# Nanobody substitutions at the surface of an immunity protein

The site on the Immunity protein 45 domain-containing protein from Mitsuaria sp. 7 mixes hydrophobic side chains, charged residues and exposed backbone. A binder must cover the nonpolar surface without leaving buried polar groups unpaired. All structures and binding effects here are computed, not measured.

Target sequence: MKLIDLPGNVVQIGSIMRVPTVYTYRGDWYPEAIVDLLVFNAQGFSKESATGMIAITGYKAGLINVIFPLASKPAQQFGLSKQWLIDKWTEWVYPAGNVQDVWIRLESQVLEMPDGSVPVPID

Starting nanobody: QVQLVESGGGLVQAGGSLKVSCAASGREIIFPLMAWFRQAPGKEREFVSGIFLEGGTDYADSVKGRFTISRDNTKNTVSLQMDSLKPEDTAVYYCAAGPSSAGSLRHPRGYKYWGQGTQVTVSS

This is the structural model for those sequences.
């Protein structure tokens, strides 16, 4: 679903955002047209850190994309405030982007198992 | 407010070396990506080098093998060691950083914070 259409005010840890990032600069094509970002717990990076996002696709896969400040935290639970994220998108996530083009899933995808493997259910 | 301050520019002869540094001050923000850009008179600002929080680096083709970017996360600094300098390296060098790395590493629009620049002049 679109991020802006997500019910409620909380983007949960473990959510995946799909973000358009393609552009050209001086004729160069940037290889990442769309990046998937995983929302994770970034507490402990500093006294002012809350959640963050880590890239899980493209050549930046495994690298931290952003670490959000304490102001990003919802009032009653740990997570990422949807309204704060929408209001701060160009300041914190992608200055040239449009938050209305962002898609979200509430959980990560399970990788395909190798041949002869059996998936173990997760509670 | 976040401030980026460059230092270490100057005049150097072709074939020489110079190191420029950039210190971030103000609000405690972790920068997933820091970069150097440069602008020669009458030209557009161009990407020189970038470095990720995790240590990965990228270089423009024109400086690859001659320039080395490094960062010190404990001092919140980024540096650019410039060796085998050429007259075409003459420019104002700008430190850039942003709170995220979602955009292209090489595009100026991906960076929110910029330094005032430091002049590097390479004479023949």
């Amino acid at each position: 679903m679109k991020l802006i259409d997500l019910p409620g005010n909380v983007v949960q840890i473990g959510s995946i955002m799909r973000v358009p990032t393609v552009y050209t600069y001086r004729g160069d094509w940037y290889p990442e047209a769309i990046v998937d970002l995983l929302v994770f717990n970034a507490q402990g990076f500093s006294k002012e850190s809350a959640t963050g996002m880590i890239a899980i696709t493209g050549y930046k896969a495994g690298l931290i994309n952003v670490i959000f400040p304490l102001a990003s935290k919802p009032a009653q639970q740990f997570g990422l405030s949807k309204q704060w994220l929408i209001d701060k998108w160009t300041e914190w996530v992608y200055p040239a982007g449009n938050v209305q083009d962002v898609w979200i899933r509430l959980e990560s995808q399970v990788l395909e198992m190798p041949d002869g493997s059996v998936p173990v259910p997760i509670d | 407010q976040v401030q980026l301050v460059e230092s270490g520019g100057g005049l150097v002869q072709a074939g020489g070396s110079l190191k420029v540094s950039c210190a971030a001050s103000g609000r405690e923000i972790i920068f997933p990506l820091m970069a150097w850009f440069r602008q020669a008179p009458g030209k557009e600002r161009e990407f020189v080098s970038g470095i990720f929080l995790e240590g990965g680096t990228d270089y423009a083709d024109s400086v690859k093998g001659r320039f080395t970017i490094s960062r010190d996360n404990t001092k919140n600094t980024v540096s650019l060691q410039m060796d085998s300098l050429k007259p075409e390296d003459t420019a104002v060098y700008y430190c850039a950083a942003g709170p995220s790395s979602a955009g292209s590493l090489r595009h100026p629009r991906g960076y929110k914070y910029w330094g005032q620049g430091t002049q590097v002049t390479v004479s023949s």

Numbering is sequential along each chain, not by an antibody scheme. Substituted residues belong to the binder, and their contact partners to the target.

## CDR3 and neighbouring loops

Trial 1 changes phenylalanine 52 to tyrosine, alanine 102 to methionine and serine 104 to aspartate. In CDR2, Phe52 touches target Lys60 and Leu63; in CDR3, Ala102 grazes Val93 and Tyr94, and Ser104 meets Tyr23. Carrying these substitutions, the binder is predicted to bind better than the start and becomes the running best. Met102 reaches target Val19, Thr21, Leu37, Val93 and Tyr94, probably filling a hydrophobic pocket, while Asp104 hydrogen-bonds to the Thr24 backbone.

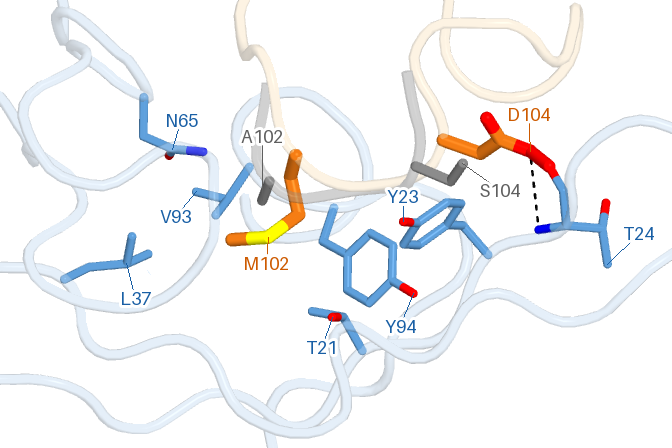
Alanine 102 to methionine and serine 104 to aspartate (old gray, new orange), with target Thr24, Leu37 and Tyr94 (blue). Here and below, any dashes link polar atoms that lie close in one sampled model; some don't hold up in repeat predictions, and the text doesn't count them.

Trial 2 changes glutamate 28 to threonine, isoleucine 30 to valine and serine 100 to asparagine. In CDR1, Glu28 touches target Glu48, and Ile30 covers Phe45 and Ile67; Ser100 hydrogen-bonds to the Val93 backbone. With these substitutions, the modelled complex seems more loosely bound. Val30 loses Phe45 and Asn100 bonds to the Trp92 backbone instead, possibly unsettling the packing around target Val93.

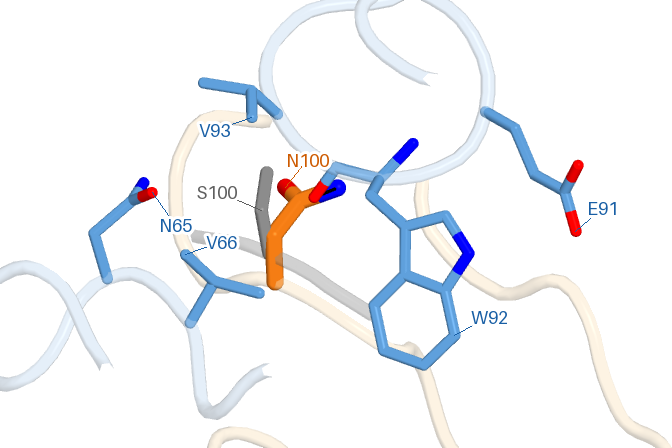
Serine 100 to asparagine, with target Trp92 and Val93.

Trial 3 changes glutamate 54 to methionine, methionine 102 to tryptophan and glycine 103 to glutamine. Glu54 hydrogen-bonds to the target Ile64 backbone, Met102 occupies the pocket, and the Gly103 backbone bonds to Lys60. Introducing these substitutions greatly lowers predicted affinity. Met54 forfeits its hydrogen bond, and Trp102, though still in the pocket, may be too bulky.

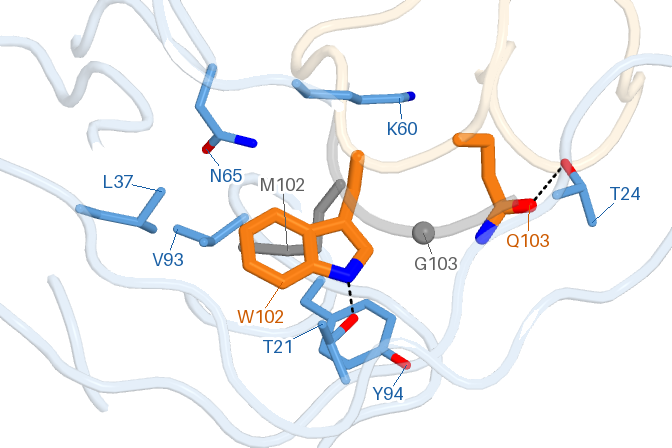
Methionine 102 to tryptophan and glycine 103 to glutamine, with target Thr21 and Lys60.

Trial 4 changes glutamate 54 to tryptophan, proline 99 to methionine, methionine 102 to threonine and arginine 106 to tyrosine. The first three touch target Ile64, Trp92 and the pocket, respectively; Arg106 lacks a steady partner. According to the prediction, this variant binds far worse than the running best. Tyr106 gains target Thr24 and Tyr25, but losing the Glu54 hydrogen bond and much pocket packing probably outweighs this.

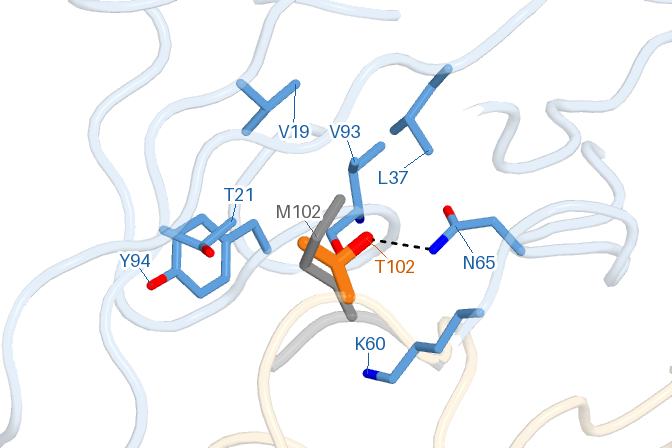
Methionine 102 to threonine, with target Val19, Leu37 and Tyr94.

## The CDR1 and CDR2 flanks around CDR3

Trial 5 changes glutamate 28 to aspartate, isoleucine 30 to valine, glycine 56 to isoleucine and serine 100 to threonine. Glu28 lies against like-charged target Glu48, Ile30 against Phe45 and Ile67, and Ser100 against Val93; Gly56 has no lasting contact. So edited, the binder is expected to bind more strongly and becomes the running best. Ile56 covers target Tyr25, Arg26 and Leu63, Asp28 hydrogen-bonds to Ser46 and Lys47, and Thr100 keeps the Val93 bond. Added burial and reduced repulsion may both contribute.

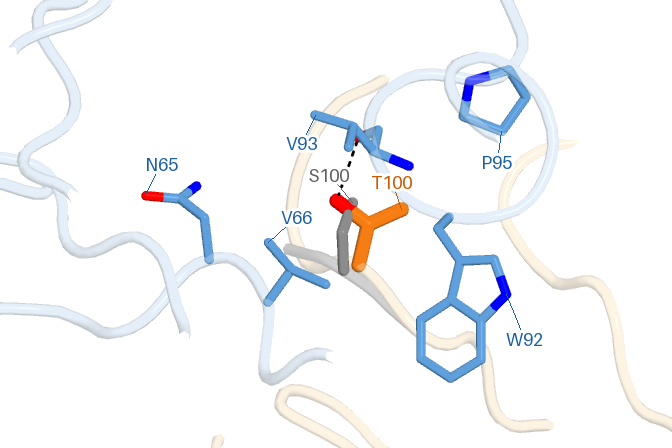
Serine 100 to threonine, with target Trp92 and Val93.

Trial 6 changes aspartate 28 to proline, glycine 103 to lysine and aspartate 104 to asparagine. Asp28 bonds to target Ser46 and Lys47, Gly103 now pairs with the Val22 and Thr24 backbone, and Asp104 bonds to Thr24. The variant shows much poorer predicted binding. All these hydrogen bonds disappear, perhaps because proline lacks a backbone NH and lysine cannot fit where glycine does.

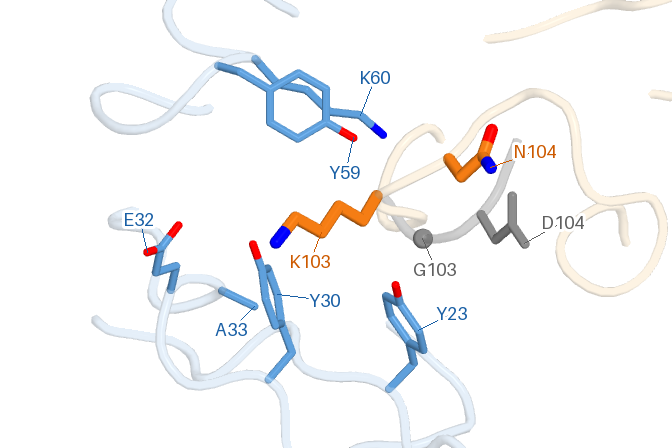
Glycine 103 to lysine and aspartate 104 to asparagine, with target Tyr59 and Lys60 and the old binder overlaid on the new pose.

Trial 7 changes aspartate 28 to isoleucine, valine 30 to tryptophan and aspartate 58 to asparagine. Asp28 bonds to target Ser46 and Lys47, Val30 covers Phe45 and Ile67, and Asp58 touches Arg26 and bonds to the Gly27 backbone. Carrying these substitutions, the binder is predicted to bind worse than the running best. Trp30 finds no new partners while Ile28 and Asn58 largely disengage, suggesting uncompensated loss of polar contacts.

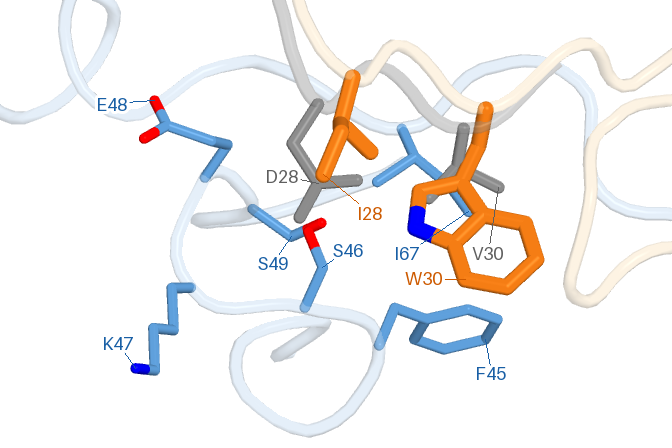
Valine 30 to tryptophan and aspartate 28 to isoleucine, with target Phe45 and Ser46.

Trial 8 changes tyrosine 52 to threonine, proline 99 to tyrosine and glycine 103 to arginine. Tyr52 contacts target Tyr25 and Lys60, Pro99 rests on Trp92, and Gly103 pairs with Val22 and Thr24. With these substitutions, the modelled complex seems far more loosely bound. Tyr99 adds target Glu91 and Arg103 reaches Pro95, but Thr52 disengages and the backbone pairing vanishes, both plausible costs.

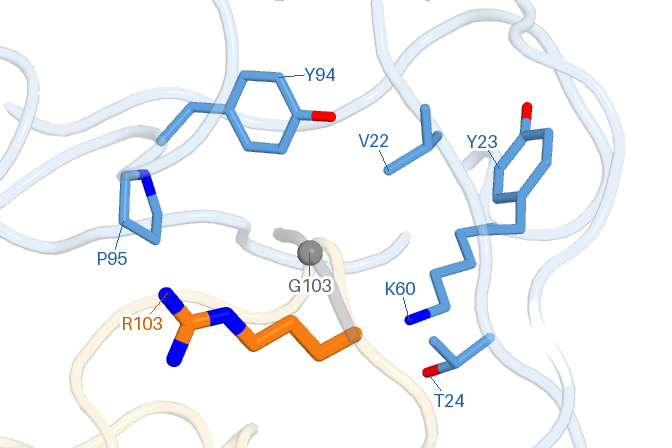
Glycine 103 to arginine, with target Val22, Thr24 and Pro95.

Trial 9 changes aspartate 58 to glutamate, leucine 105 to isoleucine and arginine 106 to glycine. Asp58 holds target Arg26 and Gly27, Leu105 grazes Thr24, and Arg106 rests against it. Introducing these substitutions roughly keeps predicted affinity, and the running best stands. Glu58 shifts to target Tyr25 while Ile105 and Gly106 sit free, suggesting that the old contacts are replaceable.

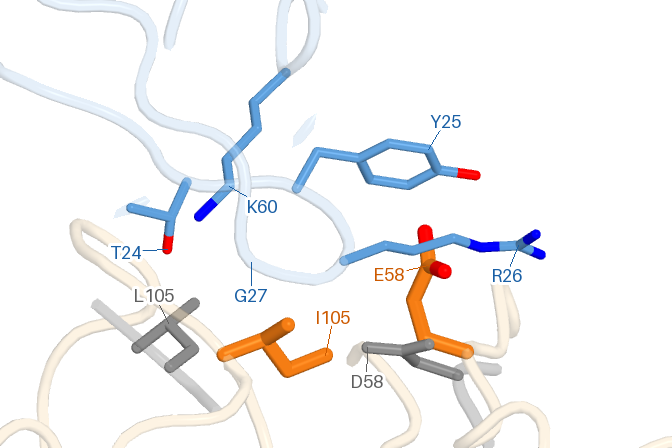
Aspartate 58 to glutamate and leucine 105 to isoleucine, with target Thr24, Tyr25 and Arg26.

Trial 10 changes aspartate 28 to glutamate, glutamate 54 to aspartate, aspartate 58 to glutamate and leucine 105 to isoleucine. The original acids bond to the target backbone at Lys47, Ile64 and Gly27, respectively; Leu105 brushes Thr24. According to the prediction, this variant binds worse than the running best. Asp54 keeps its bond, but Glu58 disengages and Glu28 trades hydrogen bonds for likely repulsion from target Glu48.

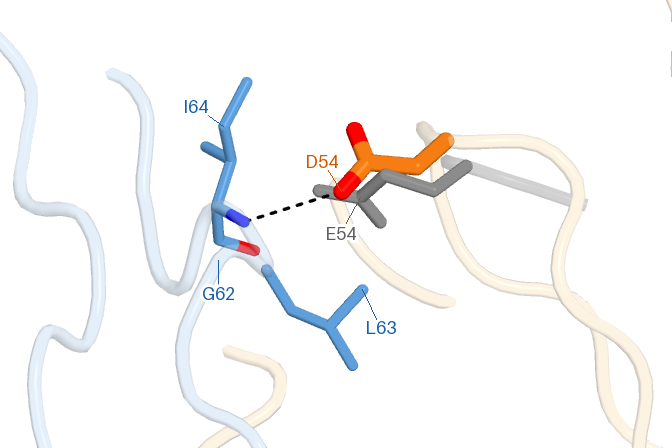
Glutamate 54 to aspartate, with target Leu63 and Ile64.

Trial 11 changes leucine 53 to glutamate, isoleucine 56 to threonine and leucine 105 to methionine. Leu53 touches target Phe45, Ile56 spans Tyr25, Arg26 and Leu63, and Leu105 grazes Thr24. So edited, the binder is expected to bind less strongly. Glu53 leaves Phe45, Thr56 retains only Tyr25, and binder Asp28 loses its bonds. Polar replacements apparently suit these nonpolar contacts poorly.

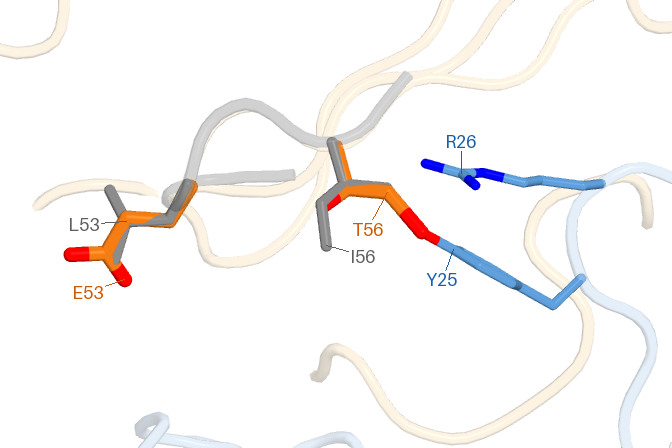
Isoleucine 56 to threonine and leucine 53 to glutamate, with target Tyr25 and Arg26 and the old binder overlaid on the new pose.

Trial 12 changes aspartate 58 to asparagine, proline 99 to phenylalanine and threonine 100 to isoleucine. The originals contact target Arg26 and Gly27, Trp92, and Val93, respectively. The variant shows much poorer predicted binding. Asn58 disengages, Phe99 adds target Val66, and Ile100, lacking a hydroxyl, loses the Val93 bond. Removing proline may also loosen the loop.

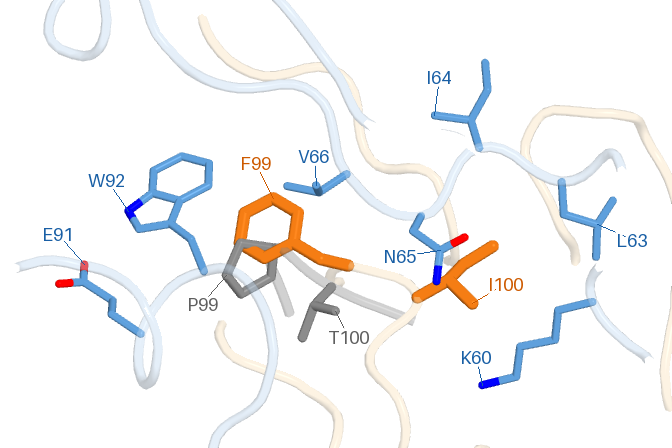
Threonine 100 to isoleucine and proline 99 to phenylalanine, with target Asn65 and Trp92.

Trial 13 changes tyrosine 52 to phenylalanine, glutamate 54 to serine, aspartate 58 to glycine and threonine 100 to aspartate. The originals hydrogen-bond to target Lys60, Ile64, Gly27 and Val93, respectively. Carrying these substitutions, the binder is predicted to bind far worse than the running best. Its placement is too uncertain for contacts to explain why.

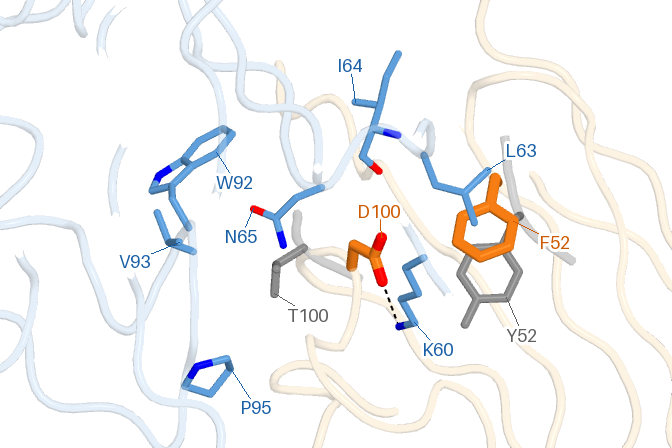
Threonine 100 to aspartate and tyrosine 52 to phenylalanine, with target Lys60 and Val93.

## The surfaces around target Ser46, Thr24 and Glu91

Trial 14 changes aspartate 28 to threonine, valine 30 to isoleucine and leucine 105 to isoleucine. Asp28 bonds to target Ser46 and Lys47, Val30 covers Phe45 and Ile67, and Leu105 skims Thr24. With these substitutions, the modelled complex seems more tightly bound, and the variant becomes the running best. Thr28 keeps the Ser46 bond, while the Ile30 and Ile105 backbones gain bonds to target Ser49 and Thr24, respectively. Subtle reseating of the loops may explain the gain.

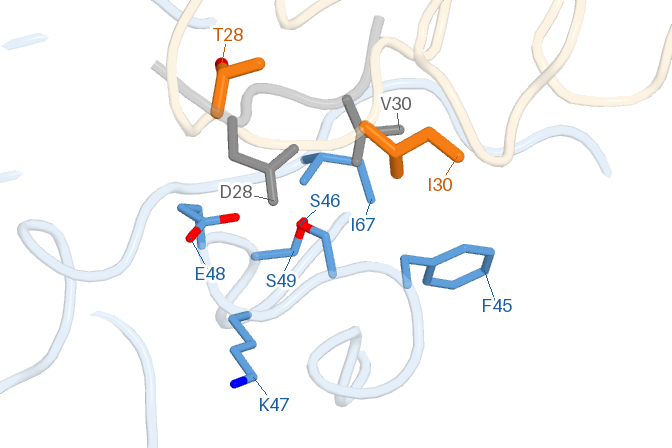
Valine 30 to isoleucine and aspartate 28 to threonine, with target Phe45, Ser46 and Ser49.

Trial 15 changes isoleucine 56 to threonine, glycine 103 to tyrosine, isoleucine 105 to valine and tyrosine 113 to leucine. Ile56 covers target Tyr25, Arg26 and Leu63, Gly103 and Ile105 bond to Thr24, and Tyr113 brushes Trp92. Introducing these substitutions sharply lowers predicted affinity. Tyr103 reaches target Tyr94, Pro95 and Ala96, apparently too little to repay losing both Thr24 bonds and the Ile56 packing.

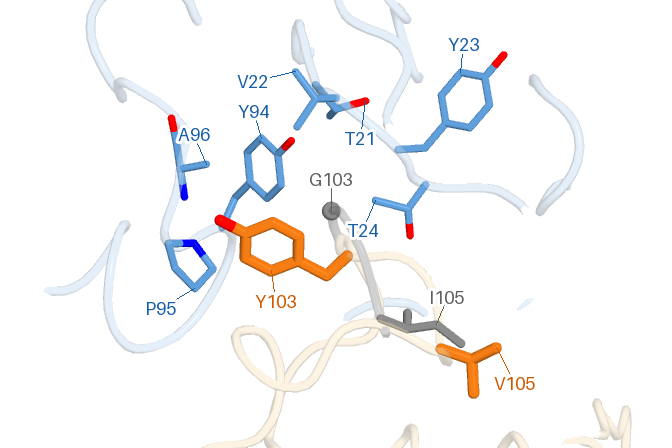
Glycine 103 to tyrosine and isoleucine 105 to valine, with target Thr24 and Pro95.

Trial 16 changes aspartate 58 to glutamate, arginine 106 to glycine and lysine 112 to aspartate. Asp58 holds target Arg26 and Gly27, Arg106 grazes Thr24, and Lys112 touches Trp92 and forms a salt bridge with Glu91. According to the prediction, this variant binds far worse than the running best. Glu58 bonds to target Tyr25, and Asp112 loses the bridge. Charge reversal is the likeliest cause, since trial 9 tolerates the other substitutions, albeit in a different background.

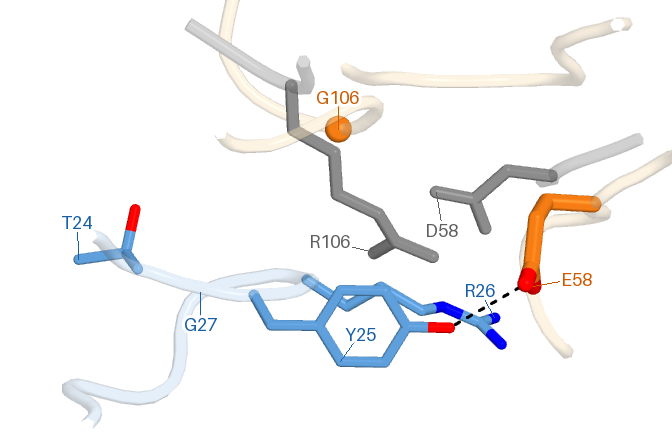
Aspartate 58 to glutamate and arginine 106 to glycine, with target Tyr25 and Arg26.

## The whole interface

The overall best design combines trials 1, 5 and 14. It has a confidently modelled interface and is predicted to bind far better than the start.

Final nanobody: QVQLVESGGGLVQAGGSLKVSCAASGRTIIFPLMAWFRQAPGKEREFVSGIYLEGITDYADSVKGRFTISRDNTKNTVSLQMDSLKPEDTAVYYCAAGPTSMGDIRHPRGYKYWGQGTQVTVSS

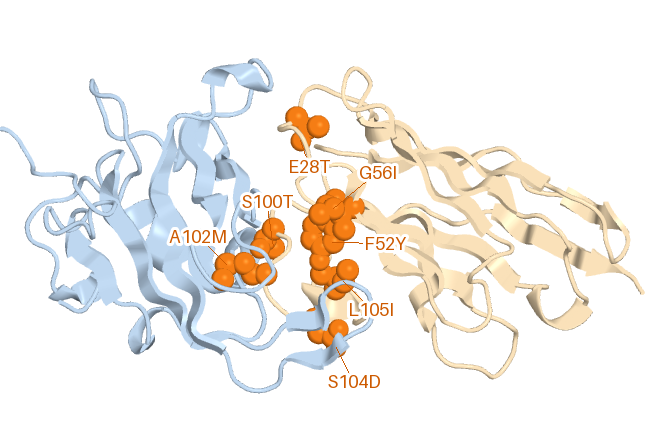
The final complex, with the target pale blue, the binder pale orange and side chains differing from the start as orange spheres.

Because substitutions come in groups, individual preferences remain inferences. In binder CDR3, the predictions favor flexible, hydrophobic Met102 in the pocket, a small hydroxyl side chain at 100 for the target Val93 backbone, and positive Lys112 opposite target Glu91. They also favor keeping binder Pro99 and Gly103, as every variant replacing either fares far worse.

On the flanks, they favor aliphatic binder residues at 30 and 53 against target Phe45, and binder Tyr52 and Ile56 against target Tyr25 and Leu63. Hydrogen bonds from binder Thr28, Glu54, Asp58, Asp104 and the Ile105 backbone complete the interface. The predictions disfavor a long acidic side chain beside target Glu48, polar replacements at hydrophobic contacts, and bulk gained at the expense of backbone hydrogen bonds.